Substitutions in a minibinder against a bacterial DUF2283 protein

The binder covers a largely acidic surface of a bacterial DUF2283 domain-containing protein, where strands, loops and the edge of a helix present a few hydrophobic side chains among many glutamates and aspartates. All structures and binding outcomes here are predicted, and none is measured.

Target sequence: MKIEYDKEVDALYIRIQEKKVSQTKEVVEGINLDIDKDGKIIGLEIIGAAERYSLKDIFNISTENLVLEKTPSKP

Starting minibinder, 78 residues: GRRIYFPRAFAYYIRRLAESGPERDPRALSYLERFARNGILEEAAPEAREIFEERARERGIDPSLFDELAEEVRRLAQ

A model of the two together, with the target as the first chain:
């Protein structure tokens, strides 16, 4: 996962996967979802990100309940 | 990959100007004046116009405002 910020346009991009964009949907004003051909999310774009949010808080990333098991657990 | 942000950002800020009316949104205007000075306006305009016009129809905004407002911004940035 990659987080990108462009200060020249105040655009924040949260990229989940590296794929070609098939469709873009504006879910609310200035917030876009990039979607691949299979309907899976490529990333989220927030225009006006520093105007809307604290970038310091956004970049303060932590993980909880992280599951990185190589051996699958079977119920 | 910064080019993906330019047209969408341009269209977004122009739309904010159109919606704010005569009392121009000063934050949107500030970004747009910067776009004019650093070449983003010229580079992004064709794609940004398409984005703006699609959303303008959905929101009841005159689609021709894109060129009018972009020209106003270019003039103010000089």
């Amino acid at each position: 996962m990659k987080i990108e910020y462009d200060k020249e346009v105040d655009a924040l991009y949260i990229r989940i996967q590296e794929k070609k964009v098939s469709q873009t949907k504006e879910v609310v004003e200035g917030i876009n979802l990039d979607i691949d051909k299979d309907g899976k999310i490529i990333g989220l774009e927030i225009i006006g990100a520093a105007e809307r949010y604290s970038l310091k808080d956004i970049f303060n990333i932590s993980t909880e309940n992280l599951v990185l098991e190589k051996t699958p657990s079977k119920p | 990959g910064r080019r993906i942000y330019f047209p969408r950002a341009f269209a977004y800020y122009i739309r904010r100007l159109a919606e704010s009316g005569p009392e121009r949104d000063p934050r949107a205007l500030s970004y747009l004046e910067r776009f004019a000075r650093n070449g983003i306006l010229e580079e992004a305009a064709p794609e940004a116009r398409e984005i703006f016009e699609e959303r303008a129809r959905e929101r009841g905004i005159d689609p021709s405002l894109f060129d009018e407002l972009a020209e106003e911004v270019r003039r103010l940035a000089q």

The binder initially meets this surface mainly through helix 1, with support from helices 2 and 3. Target residues are always labelled as such below, and all others belong to the binder. Each trial modifies the best design so far and is compared with it; substitutions are kept only where stated.

In trial 1, Tyr12Asn/Phe35Ile underperforms badly in silico. Tyr12 on helix 1 lies against target Glu29, Gly30 and Ile47 and hydrogen-bonds to target Arg52, while Phe35 on helix 2 rests on target Val9. The variant cannot be placed reliably on the target, plausibly because the smaller side chains leave gaps where the rings sat.

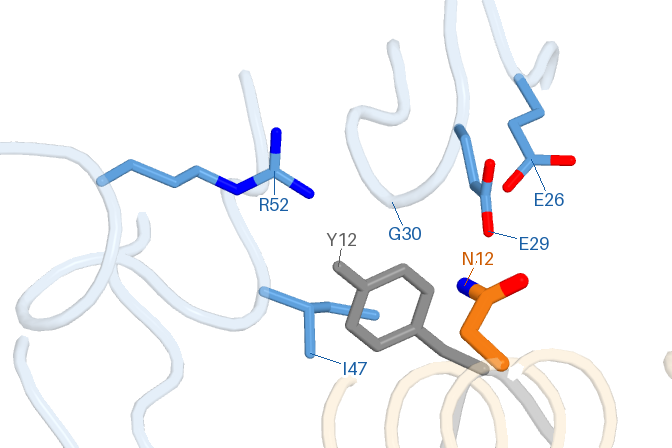
Tyr12Asn, overlaid on the earlier pose near target Glu29, Gly30, Ile47 and Arg52, with the old side chain gray, the new one orange and target residues blue. Here and below, any dashes link polar atoms that lie close in one sampled model; the discussion ignores those that don't recur across predictions.

With Phe6Gly/Tyr13Pro/Arg15Gly in trial 2, computed binding goes down sharply, and no dependable complex emerges. The original helix 1 residues all reach the target: Phe6 touches target Val9, Tyr13 hydrogen-bonds to that residue's backbone and contacts target Ile47, and Arg15 pairs with target Glu26 and Glu29. Besides removing these side chains, glycine and proline may destabilize the helix.

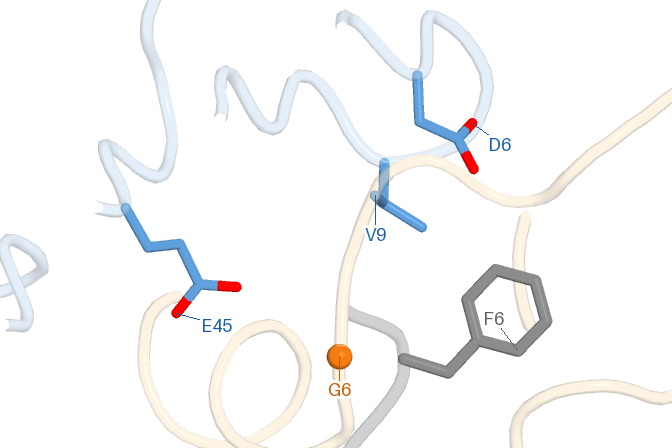
Phe6Gly, overlaid on the earlier pose near target Asp6, Val9 and Glu45.

Trial 3, Arg16Lys/Ile40Leu, comes out behind in the prediction. Arg16 on helix 1 forms a salt bridge with target Glu51, whereas lysine only grazes target Glu29. Position 40 on helix 3 has no stable contact either way, so the loss of arginine's longer reach is the likelier cause.

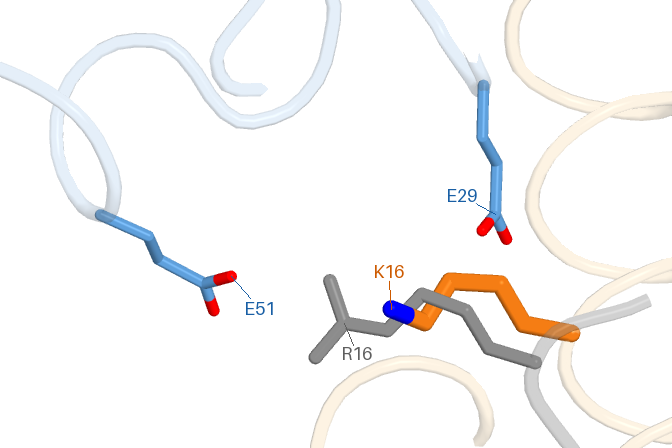
Arg16Lys with target Glu29 and Glu51.

Tyr5Phe/Phe6Ser/Tyr12Arg, in trial 4, underperforms by a wide margin in silico. Loop residue Tyr5 has no lasting contact to lose, but the Phe6 ring on target Val9 and the Tyr12 ring on target Ile47 both give way to polar groups. The variant's placement is uncertain, suggesting that added positive charge cannot replace this packing.

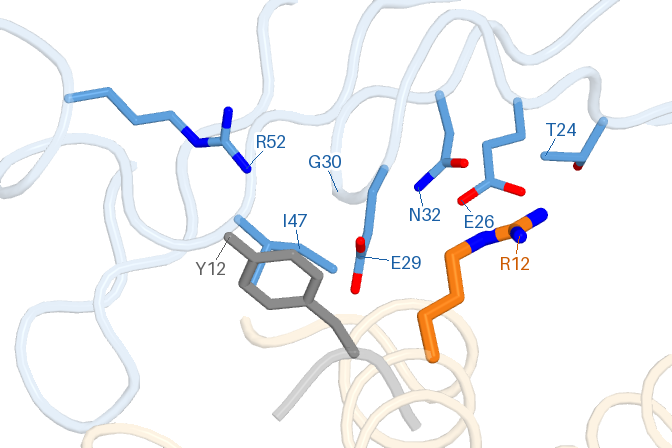
Tyr12Arg with target Glu26, Glu29, Gly30, Ile47 and Arg52.

In trial 5, Arg15Gly/Glu19Gln/Arg27Glu leaves computed binding about level. Gly15 loses the salt bridges to target Glu26 and Glu29, and position 27 on helix 2 turns from attracting target Glu51 to facing it with like charge. Gln19 on helix 1, however, replaces a repulsion from target Glu29 with a hydrogen bond, which may offset those losses.

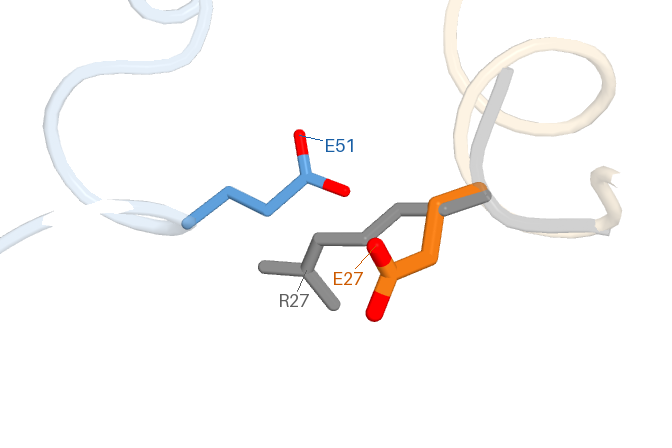
Arg27Glu with target Glu51.

Trial 6 introduces Ala9Leu/Tyr12Leu/Arg16Asn and comes out far behind in the prediction, without a reliable binding mode. Ala9 on helix 1 sits against target Val9 and Ile47, where leucine may be too large. The Tyr12 ring and the Arg16 charge disappear too, so the cause cannot be separated.

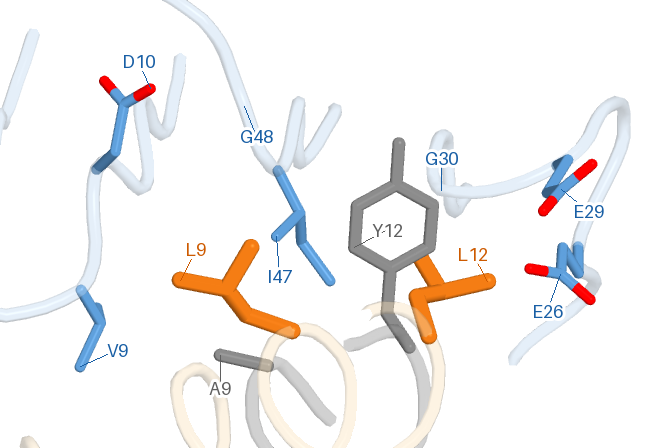
Tyr12Leu and Ala9Leu, overlaid on the earlier pose near target Val9, Glu29, Gly30 and Ile47.

Ile40Thr alone, in trial 7, performs about the same in silico. Neither side chain steadily engages the target, and a new salt bridge between Arg34 and target Glu8 brings no evident benefit.

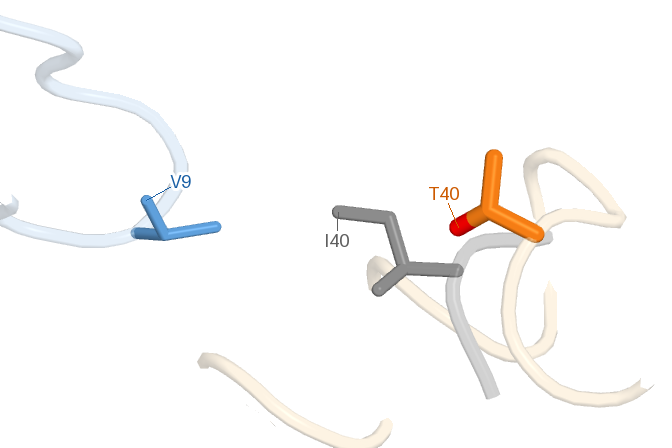
Ile40Thr with target Val9.

In trial 8, Arg3Gly/Ile14Leu/Tyr31Arg comes out ahead in the prediction and becomes the best design so far. Arg31 on helix 2 keeps tyrosine's packing against target Val9 and Asp10, adding a salt bridge to that aspartate and a hydrogen bond to the backbone of target Lys7. Position 14 remains off the interface. Gly3 brushes the target's strands where Arg3 had no stable contact, and may let the N-terminal loop settle closer: Ile4 now meets target Ala11, and Tyr5 makes a backbone hydrogen bond with target Glu45. These gains appear to outweigh losses such as the bridge from Arg15 to target Glu26.

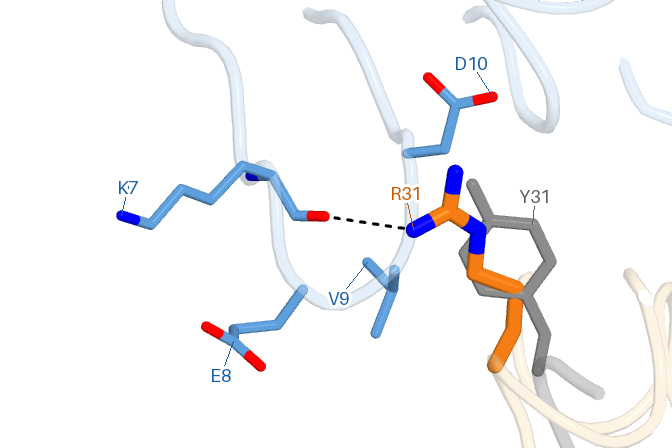
Tyr31Arg with target Lys7, Glu8, Val9 and Asp10.

With Ala9Gln/Tyr12Gln/Arg27His in trial 9, computed binding goes down steeply, and the complex is poorly defined. Polar amides replace both side chains' packing on target Ile47, and histidine replaces the arginine paired with target Glu51. Glutamine is probably a poor match for that hydrophobic spot.

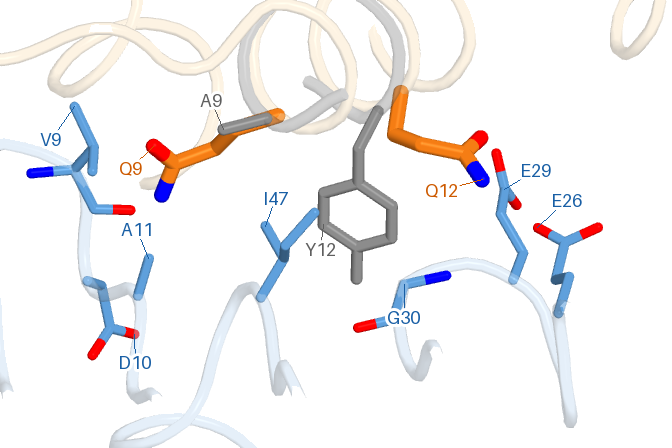
Tyr12Gln and Ala9Gln, overlaid on the earlier pose near target Val9, Glu29, Gly30 and Ile47.

Arg27Lys/Asn38Arg, in trial 10, outperforms the best design so far in silico and is kept. Asn38 on helix 2 only skims target Glu8, whereas the longer, charged arginine forms salt bridges with target Asp6 and Glu8. This plausibly outweighs the bridge lost at position 27, where lysine still rests against target Glu51. Arg2 also gains packing on target Val21 and a hydrogen bond to target Thr24.

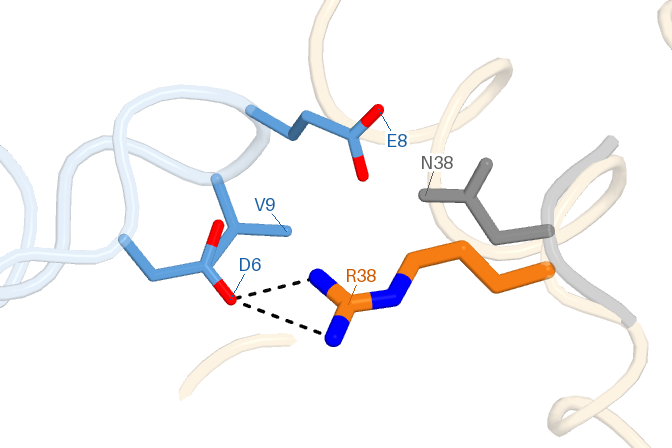
Asn38Arg with target Asp6, Glu8 and Val9.

Trial 11 makes the single substitution Ala9Val, and computed binding goes up, so it is carried forward. Alanine by now contacts only target Ile47, while valine reaches target Val9 as well. Its extra methyl groups probably fill the space between these hydrophobic residues.

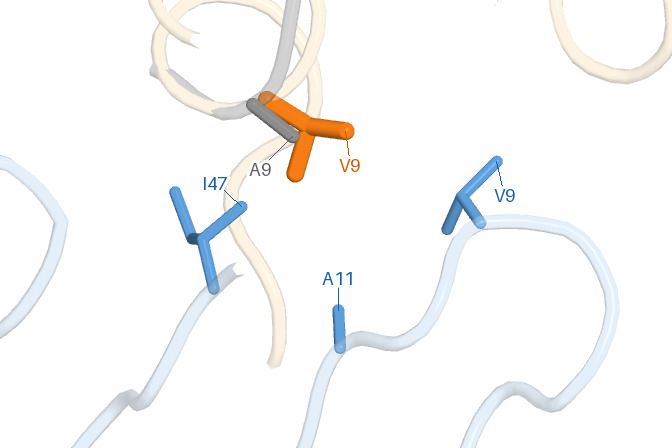
Ala9Val with target Val9, Ala11 and Ile47.

In trial 12, Arg2Asp/Phe6Ile underperforms in silico. Asp2 trades the contacts with target Val21 and Thr24 for a salt bridge to target Arg15, and Ile6 loses phenylalanine's faint contact with target Asp6 and Val9. The new charge pair apparently does not cover the cost.

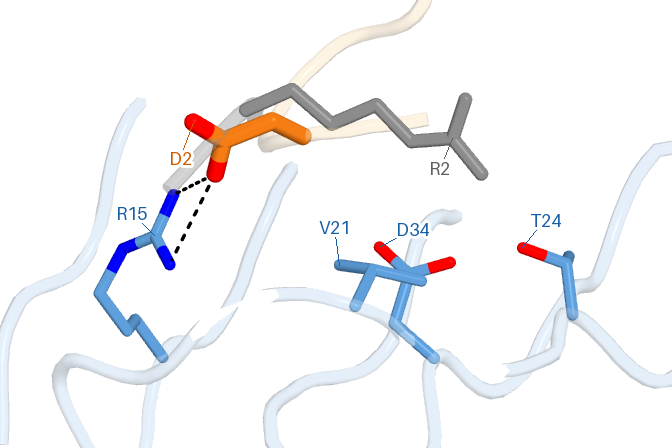
Arg2Asp with target Arg15, Val21, Thr24 and Asp34.

Trial 13, Lys27Asn/Arg31Gln/Arg38Val, comes out far behind in the prediction. Asn27 hydrogen-bonds to target Glu51, but Gln31 retains only glancing contact around target Val9 and Asp10, and Val38 touches target Glu8 without arginine's salt bridges. Removing so much positive charge likely makes helix 2 a poorer partner for this acidic surface.

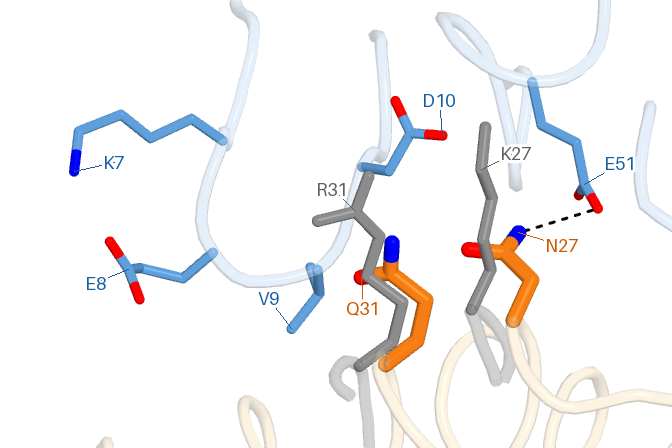
Arg31Gln and Lys27Asn with target Glu8, Val9, Asp10 and Glu51.

Gly1Glu/Arg2Met/Ile4Trp, in trial 14, sends computed binding down sharply. Glu1 loses glycine's light contact with target Arg15 and Lys19, and Met2 gives up target Val21 and Thr24. Trp4 extends beyond target Ala11 to target Tyr5, Asp6, Leu12 and Tyr13, so broader contact is not enough. The contacts do not fully explain the size of the drop.

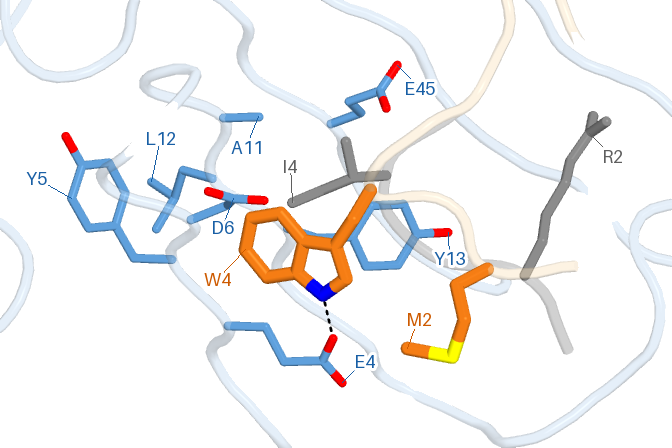
Ile4Trp and Arg2Met with target Glu4, Tyr5, Asp6, Ala11, Leu12 and Tyr13.

In trial 15, Gly3Arg/Arg31Tyr comes out behind in the prediction. Arg3 presses against target Tyr13 and Arg15, bringing like charges together, while Tyr31 lies along target Glu8, Val9 and Asp10 with no charge to complement them. Since Leu14 remains, the gain in trial 8 probably owes something to position 3, position 31 or both.

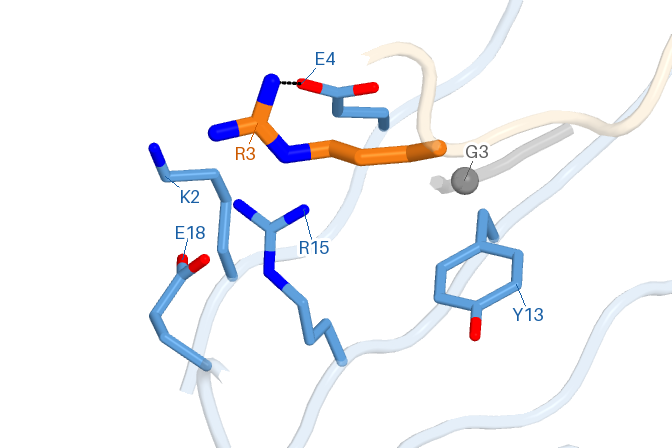
Gly3Arg with target Glu4, Tyr13 and Arg15.

Val9Ala/Arg31Tyr/Arg55Ile, in trial 16, underperforms heavily in silico. Ala9 no longer reaches target Val9, Tyr31 again removes a charge beside target Asp10, and Ile55 on helix 3 loses the salt bridges to target Glu26 and Glu29. These losses probably add up, despite new contacts elsewhere.

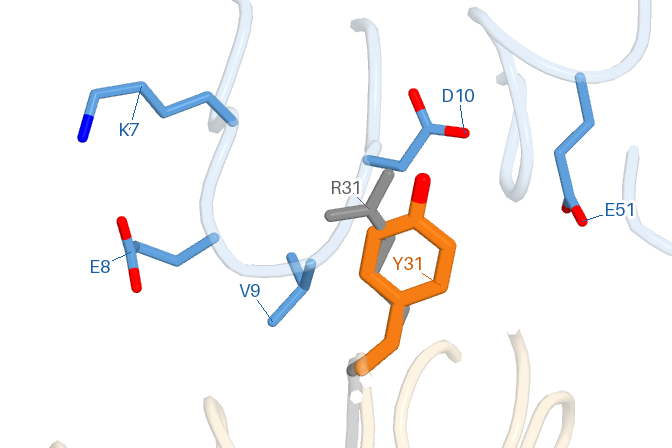
Arg31Tyr with target Lys7, Glu8, Val9 and Asp10.

The best design overall comes from trial 11. It carries Arg3Gly/Ala9Val/Ile14Leu/Arg27Lys/Tyr31Arg/Asn38Arg, far outperforms the starting design in silico and has a confidently predicted interface.

Final sequence: GRGIYFPRVFAYYLRRLAESGPERDPKALSRLERFARRGILEEAAPEAREIFEERARERGIDPSLFDELAEEVRRLAQ

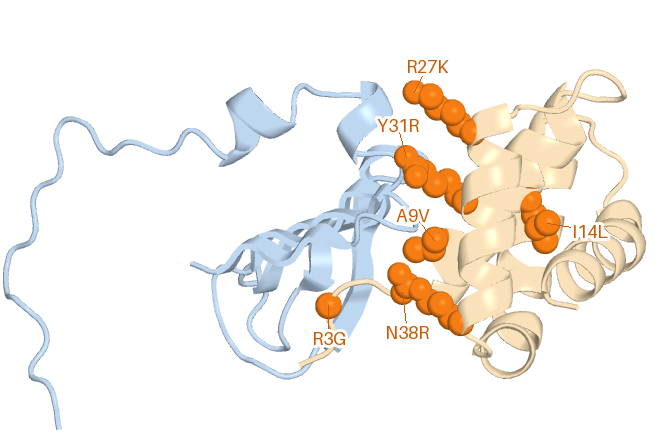
The final complex, with the target pale blue, the binder pale orange and side chains that differ from the start as orange spheres.

Against this target, the predictions favor a hydrophobic center bordered by positive charge. Val9, Tyr12, Tyr13 and Phe35 together cover target Val9 and Ile47, and valine over alanine at position 9 is the only gain isolated by a single substitution. Around them, the favored design uses arginine at position 16 for target Glu51, at 31 and 38 for target Asp6, Glu8 and Asp10, and at 55 for target Glu26 and Glu29. Its N-terminal loop combines Arg2 with a small residue at position 3, while position 40 tolerates threonine.

The predictions disfavor every variant that replaces Tyr12, as well as those that put proline in helix 1, shorten Arg16, neutralize positions 27, 31 and 38 together, or replace Arg2. Each of these changes is tested only alongside others, so the support is strongest for the overall pattern: snug nonpolar packing in the middle, with long basic side chains reaching the acidic rim.